Biochemist: The target is adenosine 5'-monophosphoramidase hnt1 from Schizosaccharomyces pombe: MSCIFCKIVKGDIPCVKLAETALSLAFLDIAPTSKGHALVIPKEHAAKMHELSDESCADILPLVKKVTKAIGPENYNVLQNNGRIAHQFVDHVHFHIIPKPNEEYGLGVGWPSYPISPEEIKALGEEISSKIK

The starting antibody Fv, numbered sequentially along each chain, is: VH: QVQLVQSGAEVKKPGSSVKVSCKASGGSFRNSIISWVRQAPGQGLEYLGYIIPNFDKTNYNEKFKGRVTITADKSTSTAYMELSSLRSEDTAVYYCARELRPISLFSGSDMVWGQGTMVTVSS VL: DVVMTQSPLSLPVTLGQPASISCRSSQSLLYAGVMDQLNWFQQRPGQSPRRLIYKVPYRDSGVPDRFSGSGSGTDFTLKISRVEAEDVGVYYCMQDIQVPYTFGQGTKLEIK

Predicted complex (target, then binder):
């Protein structure tokens, strides 16, 4: 298995590094959706966020916040995709910081609404909450 | 599921034009890259160009510059490829293909192809 | 234009045996030292092309794991670990680092 993000963490593949902690690495995307588009990844290899250790999870968002402040966008998205149909191609957890400076750059919108009644939402909420430990 | 359906086969005379349509369903048309590729009988694949409908942004293979026009109608989720000044060597199957515009170097989507449109140029 | 050269152009293979197709580009396809802009396509007889490999080595959905792409820079390989009857067709590499995007000549895979 050769994971491109694992190689970036090792230094085998170059990146434009922004910051690093013991557990996480931040660097610029070099095919950005907007100016300042950055990635923050755990050094631990896990394909999906829920497979990542709690320790690695806990380290990521403080670094995302710190990097976001340094980039300085007024408006932005933080995006983390899990699975191919959710547009994840590299099977290593990665968080995008994507500035939204205007309508032209950054993430677009246009996703459909899911048809569901208030009664179905309540039932779904009870089902899901009963499974949270 | 994304599906691409192309217009039917065409028989054209040299010097005329052809406009092939590619209708997309089951996904975001605006955020797509729609590519056009052709294949002459018994030959390999040749890239013509693409359009990104959200920005109406095109890029063309210079071999066809001045003869190919790629457009999109966002309201009908349909892309078009028009080839003018047709010659016999333009006889080919013309394909459209769609993928989502990647948001980063490290993202992408699956590619879906239309069924192809045979364009025959003969006198 | 970036010239893409495939070898072999004709590849007869025994069912169940491995197959390997080479693709060579006239210039490096490694974008910014990070990701190779090299894709592989399959075209079964009478069908539209189908992408197998996106930006080596990533497979599109539904592509069996017996297909793998490898290589970097100018030299790339598509491997099929165990050829099946449904693998008959023509295989193309394509670069998308530089417009115009260009394909290799194709490699016709046949069962002998």
């Amino acid at each position: 298995m050769s994971c491109i993000f694992c190689k970036i963490v090792k230094g085998d593949i170059p990146c434009v590094k922004l910051a690093e902690t013991a557990l996480s690495l931040a660097f610029l995307d070099i095919a950005p959706t907007s100016k300042g588009h950055a990635l923050v990844i755990p050094k631990e290899h896990a394909a999906k966020m829920h497979e990542l250790s709690d320790e690695s999870c806990a380290d990521i968002l403080p670094l995302v916040k710190k990097v976001t402040k340094a980039i300085g966008p007024e408006n932005y998205n933080v995006l983390q995709n899990n699975g191919r149909i959710a547009h994840q191609f590299v099977d290593h957890v990665h968080f995008h910081i994507i500035p939204k400076p205007n309508e032209e750059y950054g993430l677009g919108v246009g996703w459909p609404s899911y048809p569901i009644s208030p009664e179905e939402i309540k039932a779904l909420g009870e089902e899901i909450s009963s499974k949270i430990k | 599921q994304v599906q691409l359906v192309q217009s039917g086969a065409e028989v054209k005379k040299p010097g005329s034009s052809v406009k092939v349509s590619c209708k997309a369903s089951g996904g975001s048309f605006r955020n797509s890259i729609i590519s056009w590729v052709r294949q002459a009988p018994g030959q390999g694949l040749e890239y013509l160009g693409y359009i990104i409908p959200n920005f109406d942004k095109t890029n063309y293979n210079e071999k066809f510059k001045g003869r190919v026009t790629i457009t999109a109608d966002k309201s009908t989720s349909t892309a078009y490829m028009e080839l003018s000044s047709l010659r016999s060597e333009d006889t080919a199957v013309y394909y459209c293909a769609r993928e989502l515009r990647p948001i980063s170097l490290f993202s992408g989507s699956d590619m879906v192809w239309g069924q192809g449109t045979m364009v025959t140029v003969s006198s | 234009d970036v010239v893409m050269t495939q070898s072999p152009l004709s590849l007869p293979v025994t069912l169940g045996q491995p197959a390997s197709i080479s693709c060579r580009s006239s210039q490096s396809l490694l974008y910014a030292g990070v990701m190779d802009q090299l894709n592989w396509f399959q075209q079964r007889p009478g069908q539209s092309p189908r992408r197998l490999i996106y930006k080596v080595p990533y497979r599109d959905s539904g592509v069996p794991d017996r297909f793998s792409g490898s290589g970097s820079g100018t030299d790339f390989t598509l491997k099929i670990s165990r050829v099946e009857a449904e693998d008959v067709g023509v295989y193309y590499c394509m670069q998308d680092i530089q417009v115009p995007y260009t394909f290799g000549q194709g490699t016709k895979l046949e069962i002998k």

How does it sit?

Structural biologist: All structures and binding outcomes here are computed, not measured. Heavy-chain CDR-H3 hydrogen-bonds to target D29, T33 and H37, sets F106 among target I4, F5, I8, L39 and V90, and pairs D110 with target R84. The light chain covers target I30 and F89.

Biochemist: Is heavy-chain L105->F worth synthesizing, going by predicted binding?

Structural biologist: Probably not; predicted binding is unchanged, so the start remains our reference, the design to beat. Both CDR-H3 residues lie against target I30 and A31 and make a backbone hydrogen bond to D29. Elsewhere, heavy-chain contact with target F89 appears, while contacts with H87, V90 and H96 disappear.

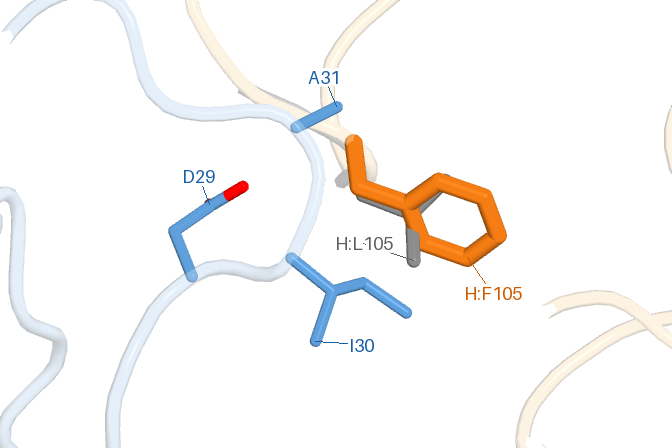
Heavy-chain L105->F, old side chain gray and new orange, with target D29, I30 and A31 in blue. These views use one predicted model apiece and draw its polar contacts as dashes; the text follows the consensus of the predictions, so the two can differ.

Biochemist: Evaluate heavy-chain L105->F together with light-chain P57->S.

Structural biologist: The pair probably outperforms the reference, and replaces it. Heavy-chain F105 keeps leucine's partners, and light-chain position 57, in CDR-L2, has no consistent target contact either way. The previous round suggests serine contributes, perhaps by freeing the backbone from proline's constraint, but the contacts don't explain it.

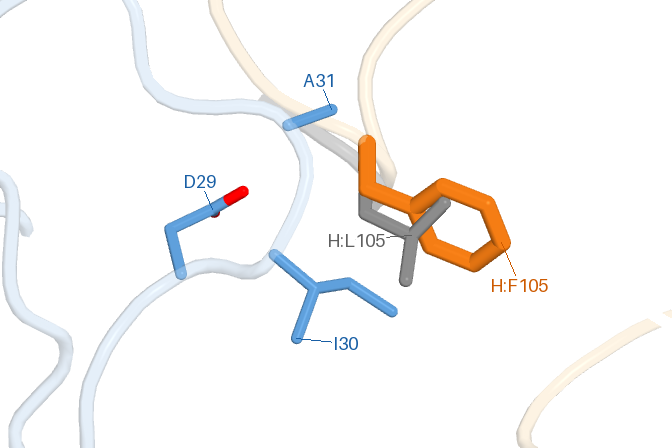
Heavy-chain L105->F beside target D29, I30 and A31.

Biochemist: Is the binder predicted to be worse after heavy-chain F55->P?

Structural biologist: No, it is predicted to bind better and becomes the reference. This CDR-H2 position goes from resting on target E104 to grazing it, and light-chain Y31 loses a hydrogen bond to target I30's backbone. Those losses don't explain a gain; proline might favor a useful loop shape.

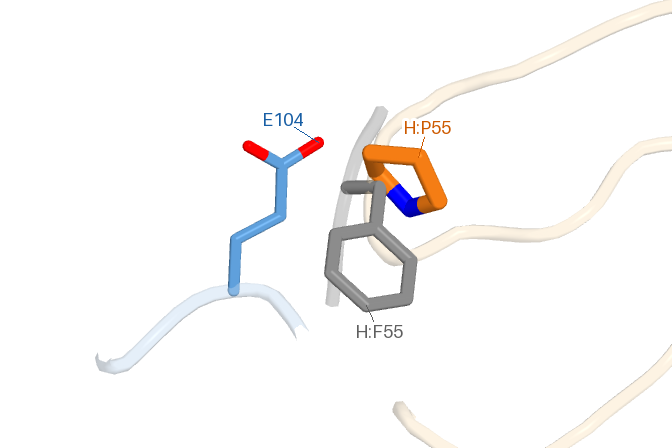
Heavy-chain F55->P near target E104.

Biochemist: Would light-chain Y31->V, M35->S and Y58->V together be expected to raise or lower binding?

Structural biologist: Lower it, the predictions say. In CDR-L1, V31 scarcely reaches target I30, and S35 gives up methionine's contact with target I4. In CDR-L2, position 58 shifts its faint contacts from target S2 and I4 to R84 and F89. Smaller side chains plausibly cover less hydrophobic surface, though no single mutation can be blamed.

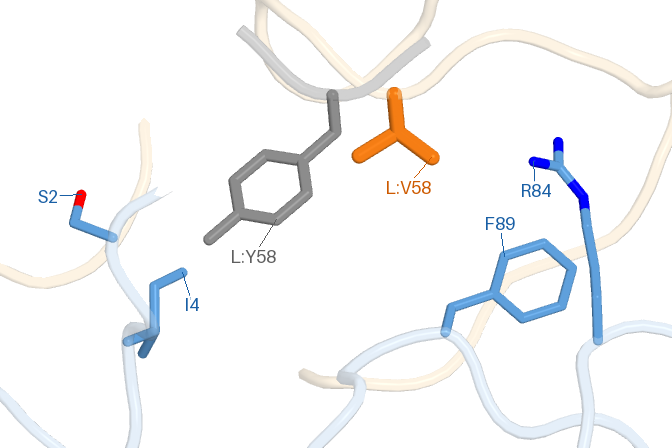
Light-chain Y58->V with target S2, I4, R84 and F89.

Biochemist: Give me a call on heavy-chain F105->L: keep, cut, or indifferent?

Structural biologist: Cut; modelled binding worsens. Leucine retains the backbone bond to target D29 and contact with I30, but loses A31. The ring may fit this surface better, although the first round's tie suggests that depends on the surrounding sequence.

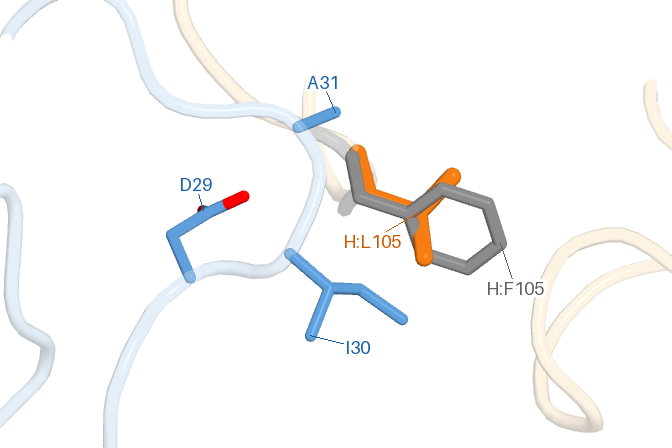
Heavy-chain F105->L beside target D29, I30 and A31.

Biochemist: Up, down, or flat for light-chain Y54->Q?

Structural biologist: Up, by prediction, making a new reference. This framework tyrosine only brushes target R84 and F89. Glutamine settles against F89, as does light-chain Y58, so a slimmer side chain may let both approach the ring.

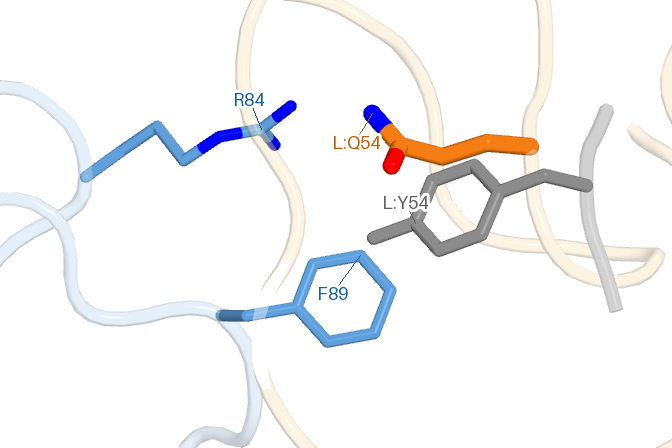
Light-chain Y54->Q with target R84 and F89.

Biochemist: Is light-chain Q54->V worth making?

Structural biologist: No, it probably binds worse, though that prediction is uncertain. Valine still meets target F89, and light-chain D60 gains a salt bridge to target R84, but heavy-chain F106 trades target I8 and F27 for V90. Glutamine's flexible, polar side chain may seat the antibody better.

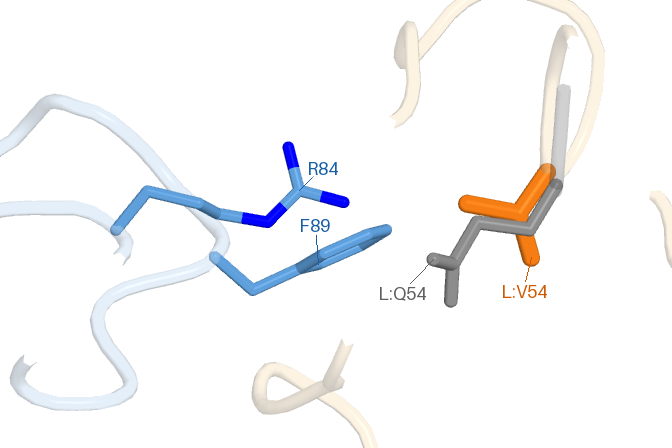
Light-chain Q54->V with target R84 and F89.

Biochemist: How does heavy-chain F106->V with light-chain Y58->L compare?

Structural biologist: It probably underperforms the reference. Heavy-chain V106 keeps target I4 and F5 and adds V90, but loses I8, F27 and L39. Light-chain L58 still touches target F89, while light-chain Q54 lets go. Valine may underfill the hydrophobic pocket, but this round cannot separate the mutations.

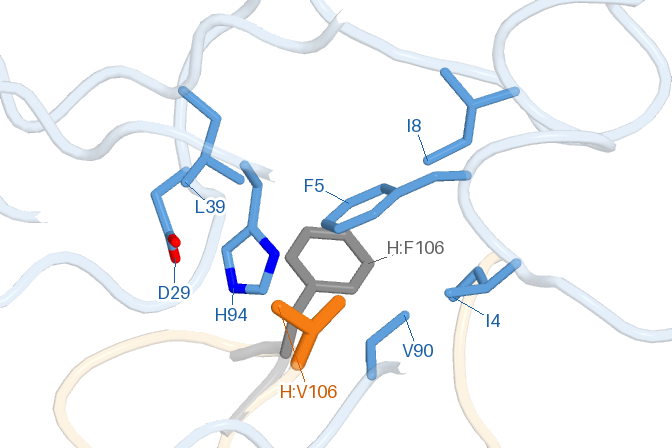
Heavy-chain F106->V among target residues including I4, F5, I8, L39 and V90.

Biochemist: Is modelled binding worse after heavy-chain R30->Y plus light-chain R59->Q?

Structural biologist: No, it is computed to be about the same, so neither carries forward. Heavy-chain position 30, in CDR-H1, has no lasting target contact before or after. Light-chain position 59, in CDR-L2, bonds to target R84 through its backbone, which glutamine supplies equally well.

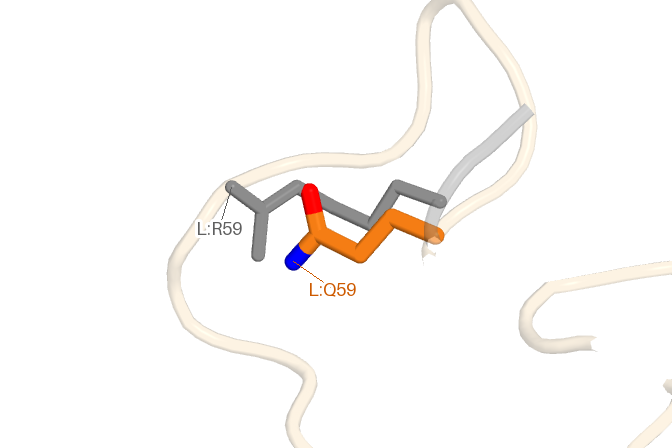
Light-chain R59->Q, with no target residue near enough to draw.

Biochemist: Is light-chain G33->V predicted to raise or lower binding?

Structural biologist: It is expected to lower it. This CDR-L1 glycine skims target I13 and P14, whereas valine presses against P14. The hydrogen bond to target R84 also passes from light-chain R59 to S61, suggesting that added bulk nudges the light chain aside.

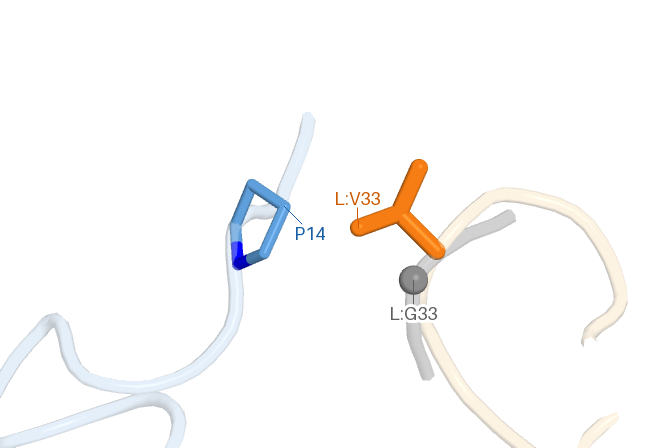
Light-chain G33->V beside target P14.

Biochemist: Keep, cut, or indifferent on light-chain V34->I?

Structural biologist: Indifferent; predicted binding is flat, and valine stays. Isoleucine adds target I4 to this CDR-L1 position's contacts with I13 and I30, but heavy-chain D110 loses its salt bridge to target R84. Gains and losses may cancel.

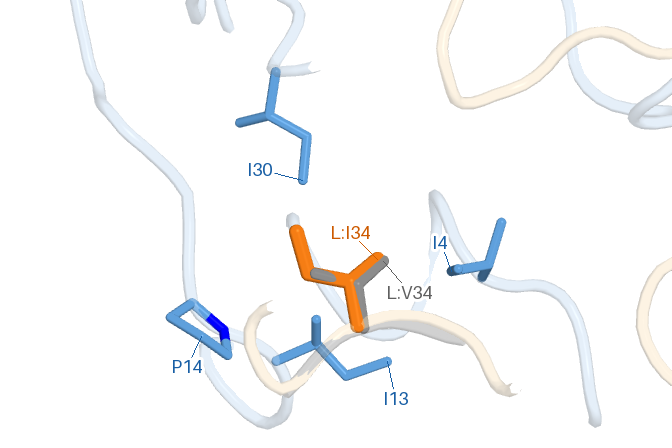
Light-chain V34->I with target I4, I13, P14 and I30.

Biochemist: Up, down, or flat for heavy-chain F105->L on the current reference?

Structural biologist: Down, in the model. Leucine preserves the contacts with target D29, I30 and A31, so losing A31 cannot be the general explanation. Neighboring heavy-chain F106 exchanges target F27 for V90, hinting at altered loop seating.

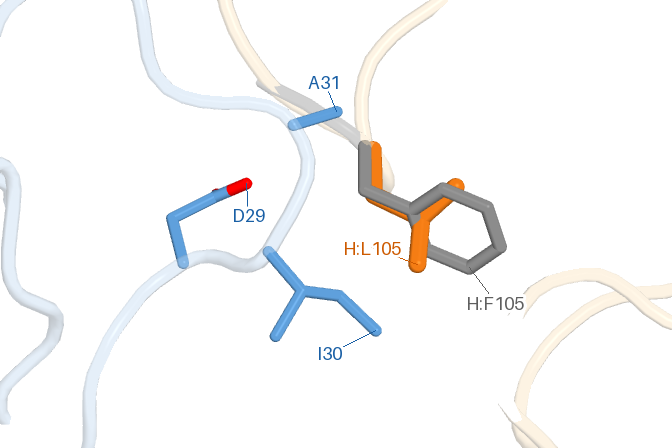
Heavy-chain F105->L with target D29, I30 and A31.

Biochemist: Is light-chain K55->W worth synthesizing?

Structural biologist: Probably not; computed binding looks unchanged, so the reference stands. Both CDR-L2 side chains lean on target F89. Heavy-chain I103 gains a backbone bond to target H37 while light-chain R59 loses its own to target R84, so the larger ring apparently brings no net benefit.

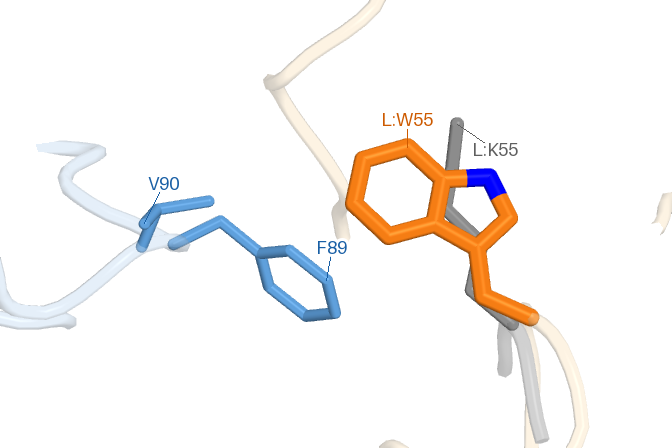
Light-chain K55->W near target F89 and V90.

Biochemist: Evaluate heavy-chain F105->Y with light-chain A32->L and K55->R.

Structural biologist: The combination probably outperforms the reference slightly, and all three carry forward. Heavy-chain Y105 retains target D29, I30 and A31, and light-chain R55 retains target F89. In CDR-L1, alanine only grazes target P14 and I30, whereas leucine rests against I30. That hydrophobic contact could help, but its effect isn't isolated.

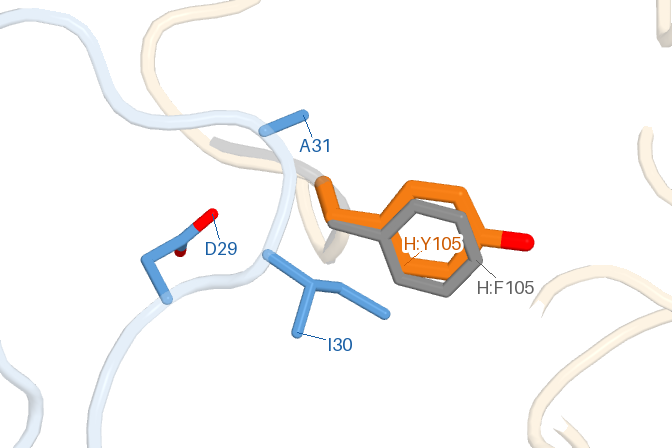
Heavy-chain F105->Y beside target D29, I30 and A31.

Biochemist: Is the binder expected to be worse after heavy-chain Y105->L and D110->E?

Structural biologist: Yes, it is predicted to bind far worse. Leucine keeps tyrosine's partners, but glutamate, also in CDR-H3, loses the salt bridge to target R84 despite having the same charge. Light-chain Y31 and V34 lose target I30 and I4, respectively. Both the longer acid and the missing ring may contribute.

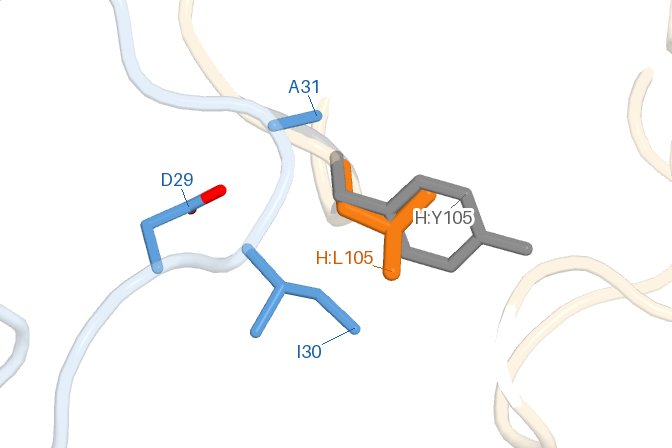
Heavy-chain Y105->L beside target D29, I30 and A31.

Biochemist: Would heavy-chain P102->S be expected to raise or lower binding?

Structural biologist: Neither, most likely, so proline stays. Either CDR-H3 residue only skims target T33. Heavy-chain D110's salt bridge disappears, perhaps offset by added contacts with target F89 and V90.

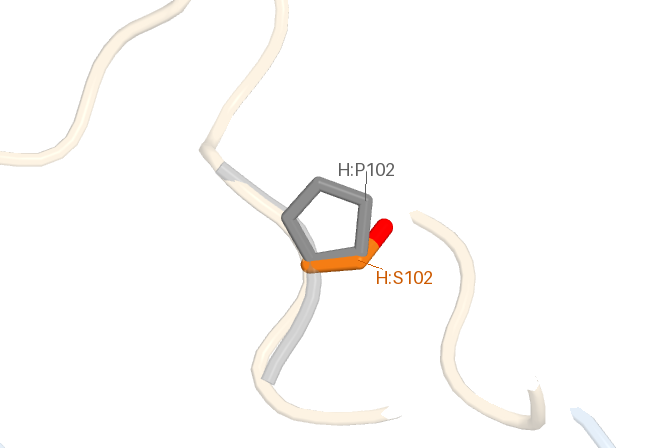
Heavy-chain P102->S, with no target residue close enough to show.

Biochemist: Your call on heavy-chain P55->Y with light-chain V34->L?

Structural biologist: Cut; expected binding falls sharply. Heavy-chain P55 lies against target E104 in this reference, but tyrosine hardly touches it. Light-chain L34 keeps target I30 while swapping I4 and I13 for P14. Either larger side chain could be fitting poorly.

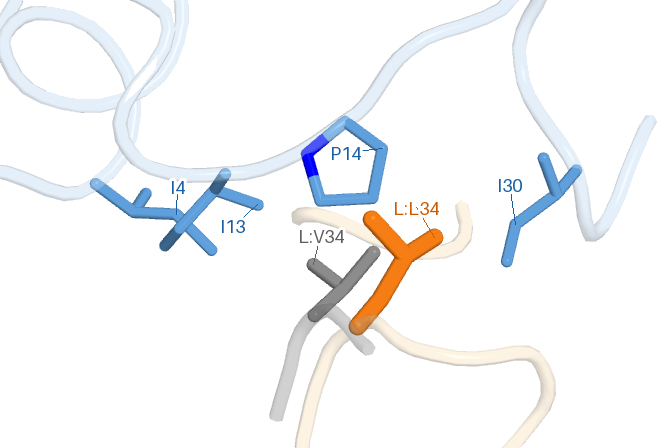
Light-chain V34->L with target I4, I13, P14 and I30.

Biochemist: Which design is best overall?

Structural biologist: The reference from round fourteen, carrying heavy-chain F55->P and L105->Y with light-chain A32->L, Y54->Q, K55->R and P57->S. It is predicted to bind far better than the start, with moderate confidence in the modelled interface.

Its sequence is: VH: QVQLVQSGAEVKKPGSSVKVSCKASGGSFRNSIISWVRQAPGQGLEYLGYIIPNPDKTNYNEKFKGRVTITADKSTSTAYMELSSLRSEDTAVYYCARELRPISYFSGSDMVWGQGTMVTVSS VL: DVVMTQSPLSLPVTLGQPASISCRSSQSLLYLGVMDQLNWFQQRPGQSPRRLIQRVSYRDSGVPDRFSGSGSGTDFTLKISRVEAEDVGVYYCMQDIQVPYTFGQGTKLEIK

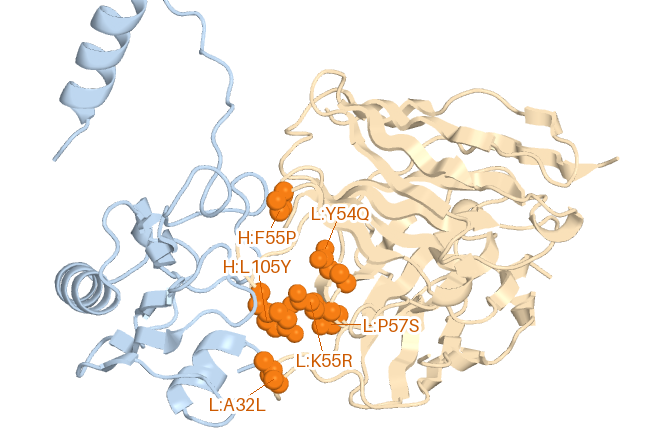
The final complex, target pale blue and binder pale orange, with side chains that differ from the start as orange spheres.

Biochemist: What does this target want from a binder?

Structural biologist: The predictions favor a CDR-H3 that hydrogen-bonds to target D29 and T33, with an aromatic residue at heavy-chain 105 over target I30 and A31 and phenylalanine at heavy-chain 106 in the hydrophobic pocket. They favor proline at heavy-chain 55. Heavy-chain D110 pairs with target R84, although some variants lose that bridge without apparent cost.

On the light chain, they favor hydrophobic coverage of target I4, I13 and I30 by Y31, L32, V34 and M35, glycine at 33, serine at 57, and glutamine at 54 against target F89. They discourage shrinking the hydrophobic contact residues or putting leucine at light-chain 34, though much of that evidence comes from combined mutations. Extra contact alone is no guarantee of better predicted binding.